The starting design is a nanobody set against a DUF1488 domain-containing protein from Noviherbaspirillum.

Target: MNQPVSTPRLSPEGVAFTVVVDYARHDCLITTQALCKLRAFDSNDPDADIMGIFKAFEANIHGIARRLAAAGVAGSPLVLRPETFTSPRTQ

Starting nanobody: QVQLVESGGGLVQAGGSLRLSCAASGSIDNIFGMGWYRQAPGKQRELVAAIFGGGFLRYADSVKGRFTLSRDNAKNTVYLQMNSLKPEDTAVYYCNVEKEERYWGQGTQVTVSS

Residues are numbered sequentially along each chain, not by an antibody scheme. All structures and binding outcomes here are computed, and none is measured.

The binder's F32, in CDR1, lies among target K37, L38, F41, F85 and T86, while its neighbours N30 and I31 follow the target loop at T86 and S87. In CDR2, F52 rests on target L38, F41 and F57, F56 meets N60, and R58 forms a salt bridge with D42. CDR3 and the framework also reach the target's K37 to F41 stretch. Each step makes one or two swaps in the incumbent, the best design so far.

## Step 1: I28D and K99D

What do aspartates at I28 in CDR1 and K99 in CDR3 do? Computed binding goes down. I28 only grazes target R89, and K99 hydrogen-bonds to target K37 through its backbone. The variant has no reliable pose, so the contacts cannot show which new charge is responsible.

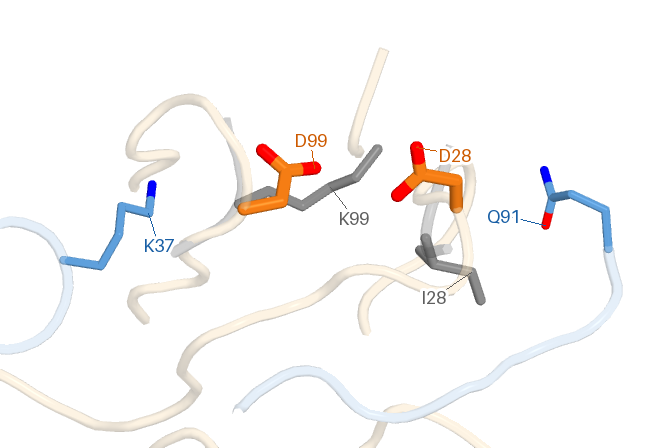
K99D and I28D laid onto the earlier pose near K37 and Q91, with old side chains gray, new ones orange and target residues blue. Each close-up shows one of several predicted models, with close polar atoms joined by dashes; the discussion ignores those that don't recur across predictions.

## Step 2: F32Y and E100W

How does F32Y in CDR1 fare alongside E100W in CDR3? The pair is predicted to weaken binding, and its placement is uncertain. A hydroxyl may suit F32's largely hydrophobic surroundings poorly, but tryptophan also adds bulk where E100 brushes target K37.

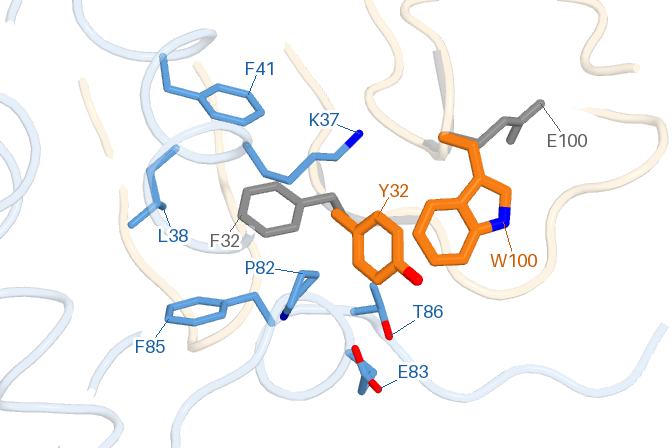
F32Y and E100W laid onto the earlier pose, with target K37, L38, F41 and F85.

## Step 3: I31A and F56Y

What follows from I31A in CDR1 and F56Y in CDR2? Predicted affinity falls. I31 shares a backbone hydrogen bond with target S87, and F56 leans on target N60. Alanine and tyrosine could in principle keep both contacts, and with no dependable pose the loss goes unexplained.

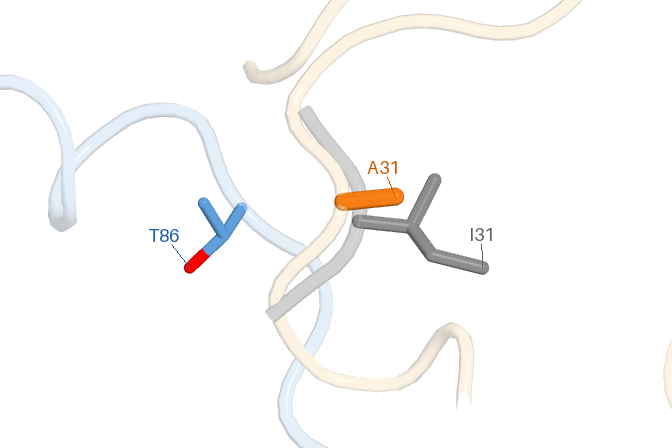
I31A laid onto the earlier pose beside target T86.

## Step 4: A50F

What happens when CDR2 takes A50F? The variant is predicted to bind worse. A50 already sits against target F41, so a phenyl ring may crowd it, though the new complex is too uncertain to confirm this.

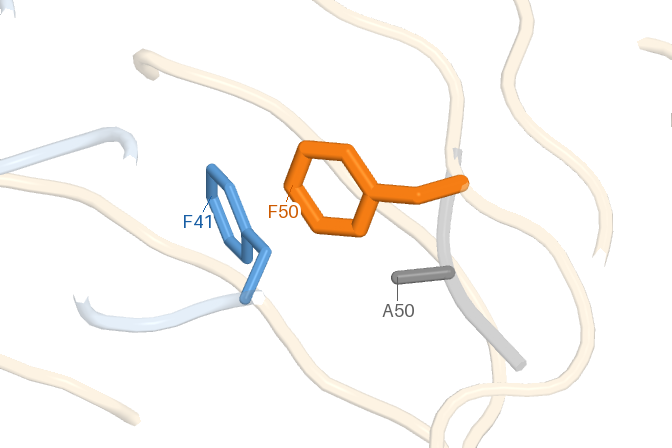
A50F beside target F41.

## Step 5: I31V and E98A

What comes of trimming two side chains, with I31V and E98A in CDR3? The result is expected to be a weaker binder, with no settled pose. Valine retains the backbone that bonds to target S87, while alanine removes most of a side chain lying on target F41. Either swap could matter.

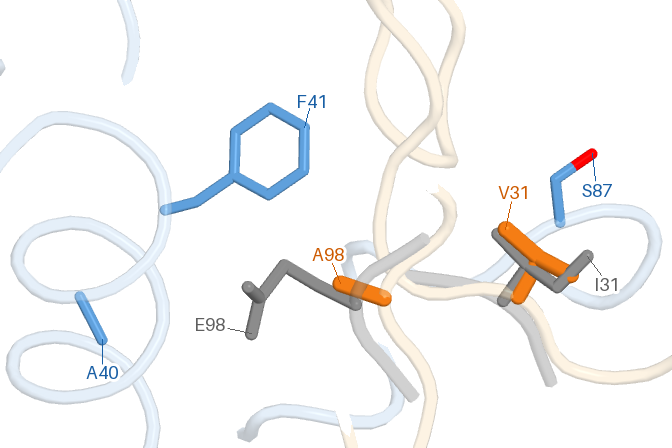
I31V and E98A with target A40, F41 and S87.

## Step 6: G33S

How does G33S in CDR1 affect binding? Computed binding goes down. G33 skims target F41, and the serine variant cannot be placed reliably. Space may be tight, or the backbone may need a shape that glycine adopts more easily.

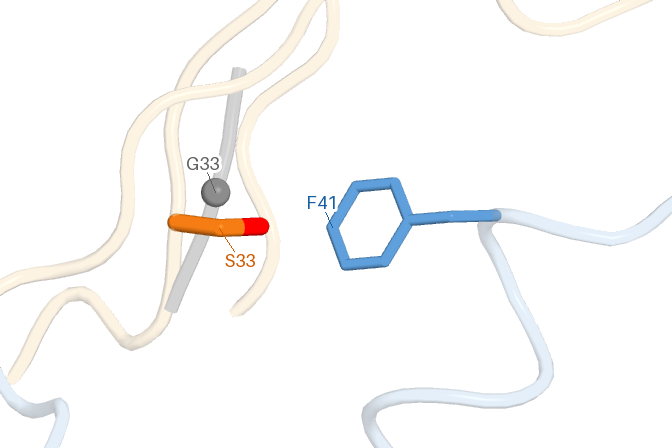
G33S near target F41.

## Step 7: I31G and R102P

What about I31G together with R102P in CDR3? Predicted affinity falls, and the pose is left in doubt. Glycine may loosen the backbone that pairs with target S87, while proline constrains a position just touching target A40. The two effects cannot be separated.

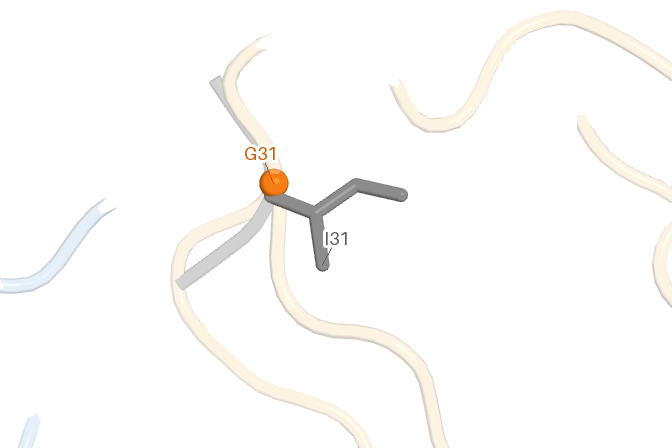
I31G, with no target residue close enough to draw.

## Step 8: E100D

Does shortening an acid, E100D, matter? Predicted binding is about the same, and the starting design remains the incumbent. Both residues carry a negative charge and only brush target K37, so their length appears to matter little.

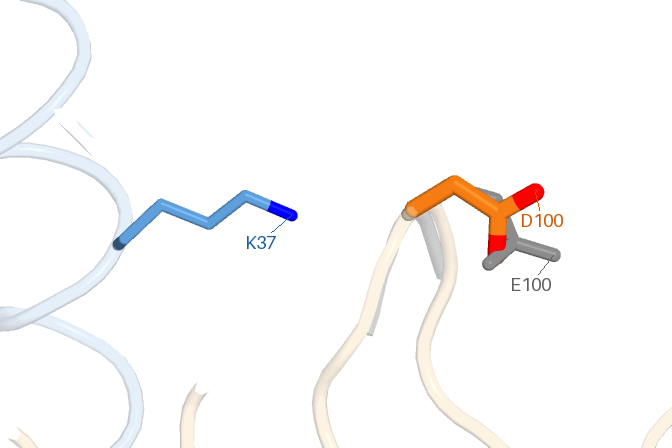
E100D near target K37.

## Step 9: N30Y and F56Y

How do two tyrosines, N30Y in CDR1 and F56Y, perform? This variant is predicted to bind worse and lacks a trustworthy pose. N30 lies against target T86, and F56 against target N60. F56Y has now been in two losing pairs, but never alone.

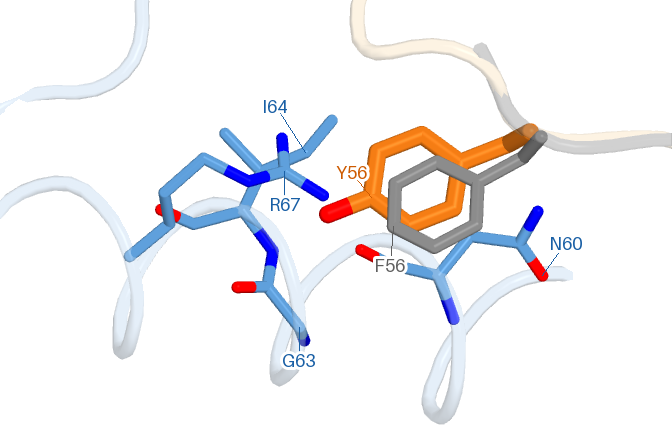
F56Y laid onto the earlier pose, with target N60, I64 and R67.

## Step 10: N30G and G54A

What results from N30G with G54A in CDR2? Computed binding goes up, and both swaps enter the incumbent. G54 hardly reached the target, whereas A54 nestles against its I64 and F85 and makes backbone hydrogen bonds to R67 and F85. Binder F56 also gains contact with F85, while G30 mostly releases target T86. The methyl plausibly fills a hydrophobic gap, though N30G may contribute too.

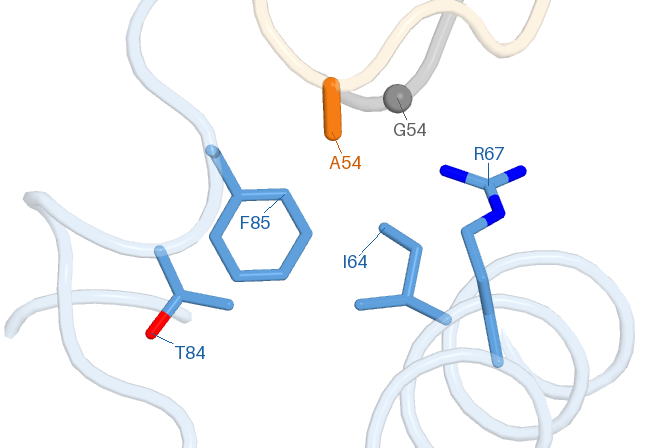
G54A with target I64, R67, T84 and F85.

## Step 11: A54Y

What does a larger residue, A54Y, do at that position? Predicted affinity holds roughly level, so alanine stays. Tyrosine lies against target I64 and R67 and hydrogen-bonds to the backbone of T84, but both it and binder F56 lose target F85. The gains and losses seem to cancel.

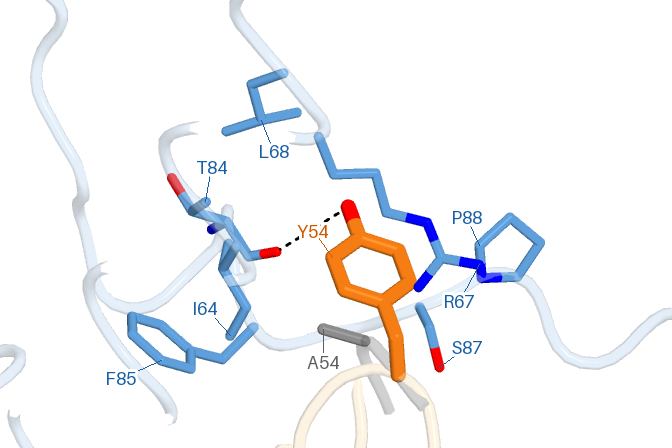
A54Y with target I64, R67, T84 and F85.

## Step 12: I28V and L57T

How does the binder respond to I28V with L57T in CDR2? The pair is predicted to strengthen binding and is carried forward. Neither position has a lasting contact with the target before or after, so the contacts do not explain the gain.

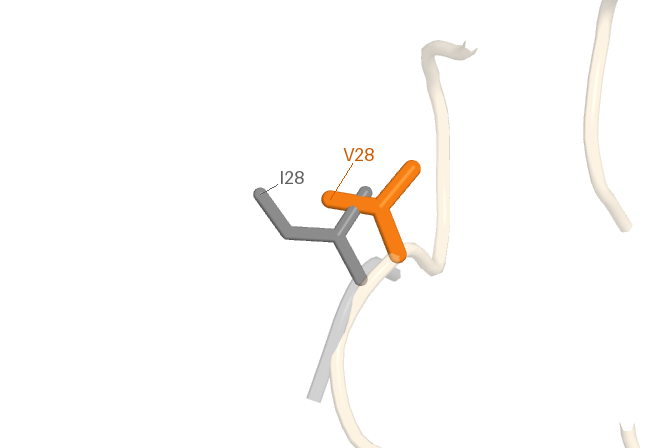
I28V, with no target residue near enough to show.

## Step 13: F56L and E100T

What is the effect of F56L with E100T? Predicted affinity falls sharply, and no clear pose remains. In the incumbent, F56 spans target N60, I64 and F85, while E100 merely grazes K37. Losing the broad ring is the likelier cause, but it is not isolated.

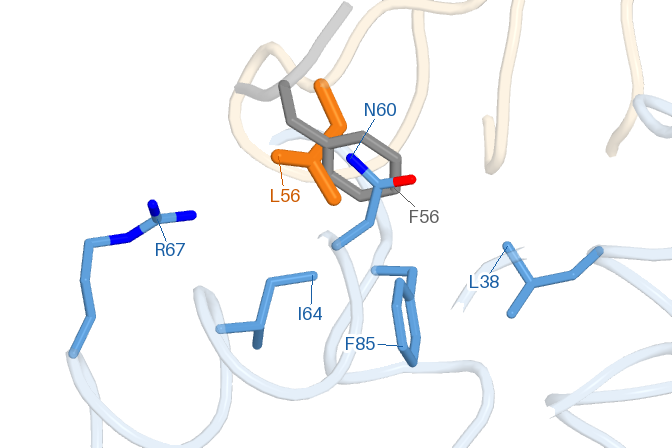
F56L with target N60, I64, R67 and F85.

## Step 14: G53L and K99L

What do leucines at G53 in CDR2 and at K99 bring? The variant is expected to be a weaker binder. L53 touches target T86 but gives up glycine's backbone hydrogen bond with F85, and binder F32 loses target P82. L99 keeps the backbone bond to K37. This suggests, without proving, that bulk at 53 disturbs the close approach of the two backbones.

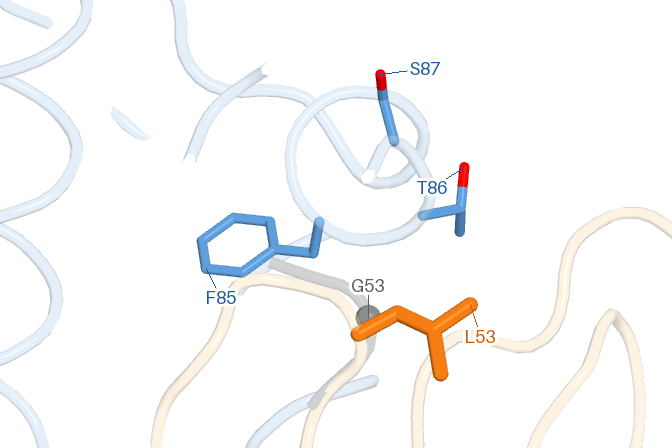
G53L beside target F85, T86 and S87.

## Step 15: F32W and R102A

How does F32W fare with R102A? Computed binding goes far down, with no credible pose. F32 fits among target K37, L38, F41, P82 and F85, where tryptophan may be too large. Alanine also removes the arginine now resting on target A40.

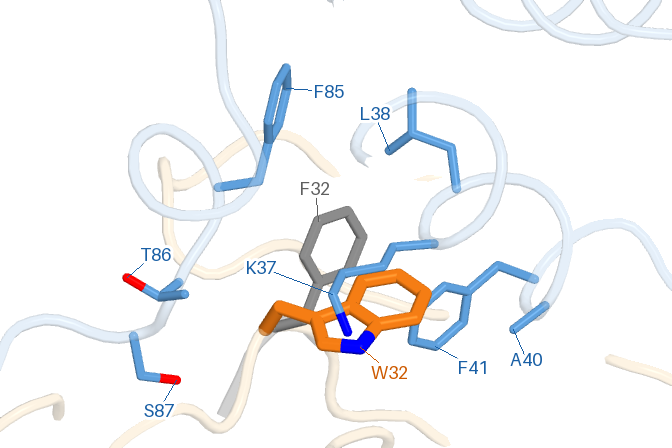
F32W with target K37, L38, F41 and F85.

## Step 16: F32G and F52N

What happens with F32G and F52N in CDR2? The variant is predicted to bind much worse and cannot be placed with confidence. Both rings cover target L38 and F41, and F52 also reaches F57. Glycine and a small polar amide probably leave this hydrophobic surface poorly covered.

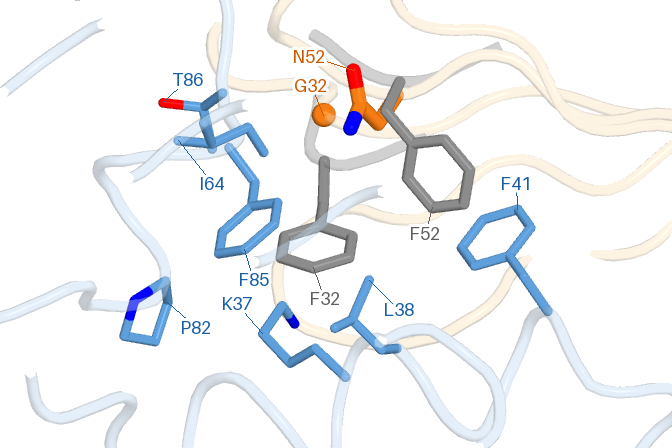
F32G and F52N laid onto the earlier pose, with target L38, F41 and F85.

## Step 17: F32W and K99Q

What if F32W is paired with K99Q? Predicted affinity falls steeply, and the pose is again unresolved. Glutamine could keep the backbone bond to target K37, as leucine did. Suspicion therefore rests on the tryptophan shared with step 15, although it is never tested alone.

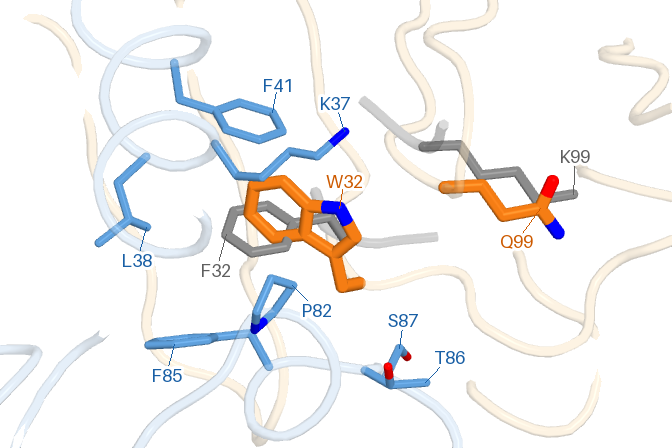
F32W and K99Q with target K37, L38, F41 and F85.

## Step 18: I31F

What does a ring at 31, I31F, change? It is predicted to strengthen binding and joins the incumbent. By now I31 only skims target F85, T86 and S87, whereas F31 lies on S87 and hydrogen-bonds to it through the backbone. Binder G30 also bonds to S87, and D29 to T90. The ring seems to seat CDR1 along this loop, outweighing the loss of binder F32's contact with P82, K99's with K37 and R102's with A40.

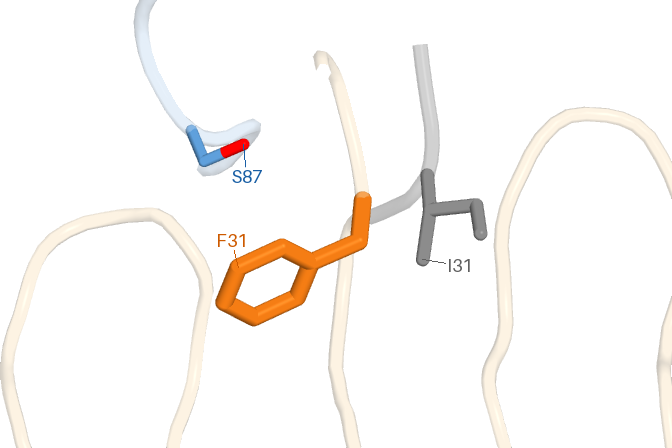
I31F beside target S87.

## Step 19: F52Y and R58Y

How do F52Y and R58Y, both in CDR2, turn out? Computed binding goes up, and both are kept. Y52 stays on target L38 and F57 and adds a hydrogen bond to L38's backbone. Y58 gives up arginine's salt bridge with D42 and bond to A56's backbone, instead bonding to R39 and resting on A56 and F57.

Binder F32 regains target P82, and framework Y37 settles against R39 and A40, while binder positions 32, 50, 52 and 98 leave F41. Tyrosine may suit a surface that mixes hydrophobic and polar groups, but neither swap can be credited alone.

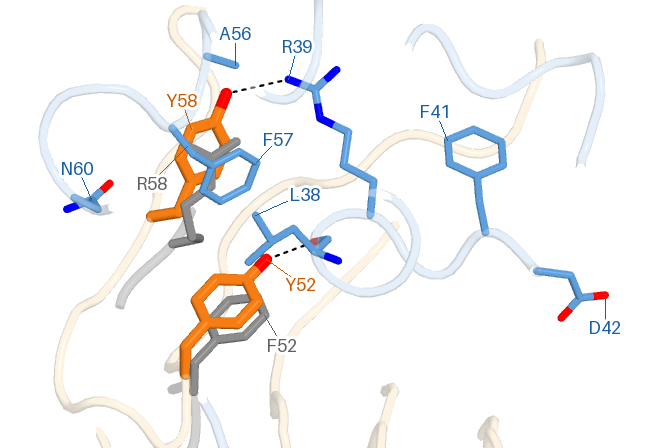
R58Y and F52Y with target L38, R39, D42, A56 and F57.

## The resulting design

The best design overall carries I28V, N30G, I31F, F52Y, G54A, L57T and R58Y. It is predicted to bind far better than the start, and its modelled interface is confident.

Final nanobody: QVQLVESGGGLVQAGGSLRLSCAASGSVDGFFGMGWYRQAPGKQRELVAAIYGAGFTYYADSVKGRFTLSRDNAKNTVYLQMNSLKPEDTAVYYCNVEKEERYWGQGTQVTVSS

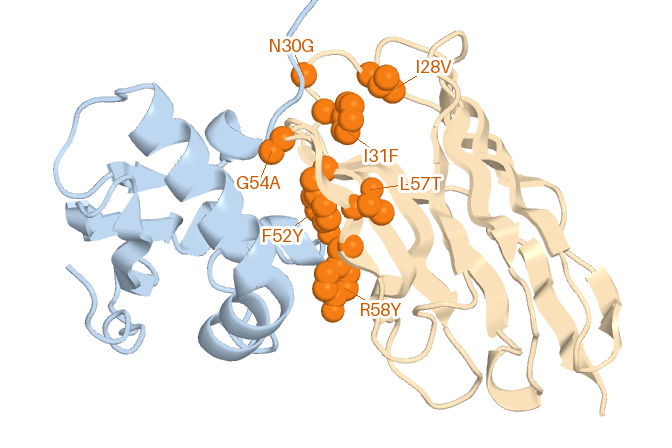
The final complex, with the target pale blue, the binder pale orange and the changed side chains as orange spheres.

## What this target wants

The predictions favor aromatic cover for the target's hydrophobic surface: phenylalanine at binder 32 against L38, P82 and F85, phenylalanine at 56 against F57, I64 and F85, and tyrosines at 52 and 58, which both pack and hydrogen-bond.

They also favor backbone pairing along the target's F85 to S87 stretch, with glycine at binder 53, alanine at 54 (tyrosine does about as well) and phenylalanine at 31. Binder D29 extends the contact to T90, and framework Y37 holds R39 and A40.

In the final model, CDR3 adds salt bridges from E98 to target K37, E100 to R89 and R102 to D42, though no step isolates their value.

The predictions argue against serine at binder 33 and phenylalanine at 50, each tested alone. On the weaker evidence of paired swaps, they also discourage replacing F32 or F56, removing the ring at 52, shrinking 31 or adding bulk at 53.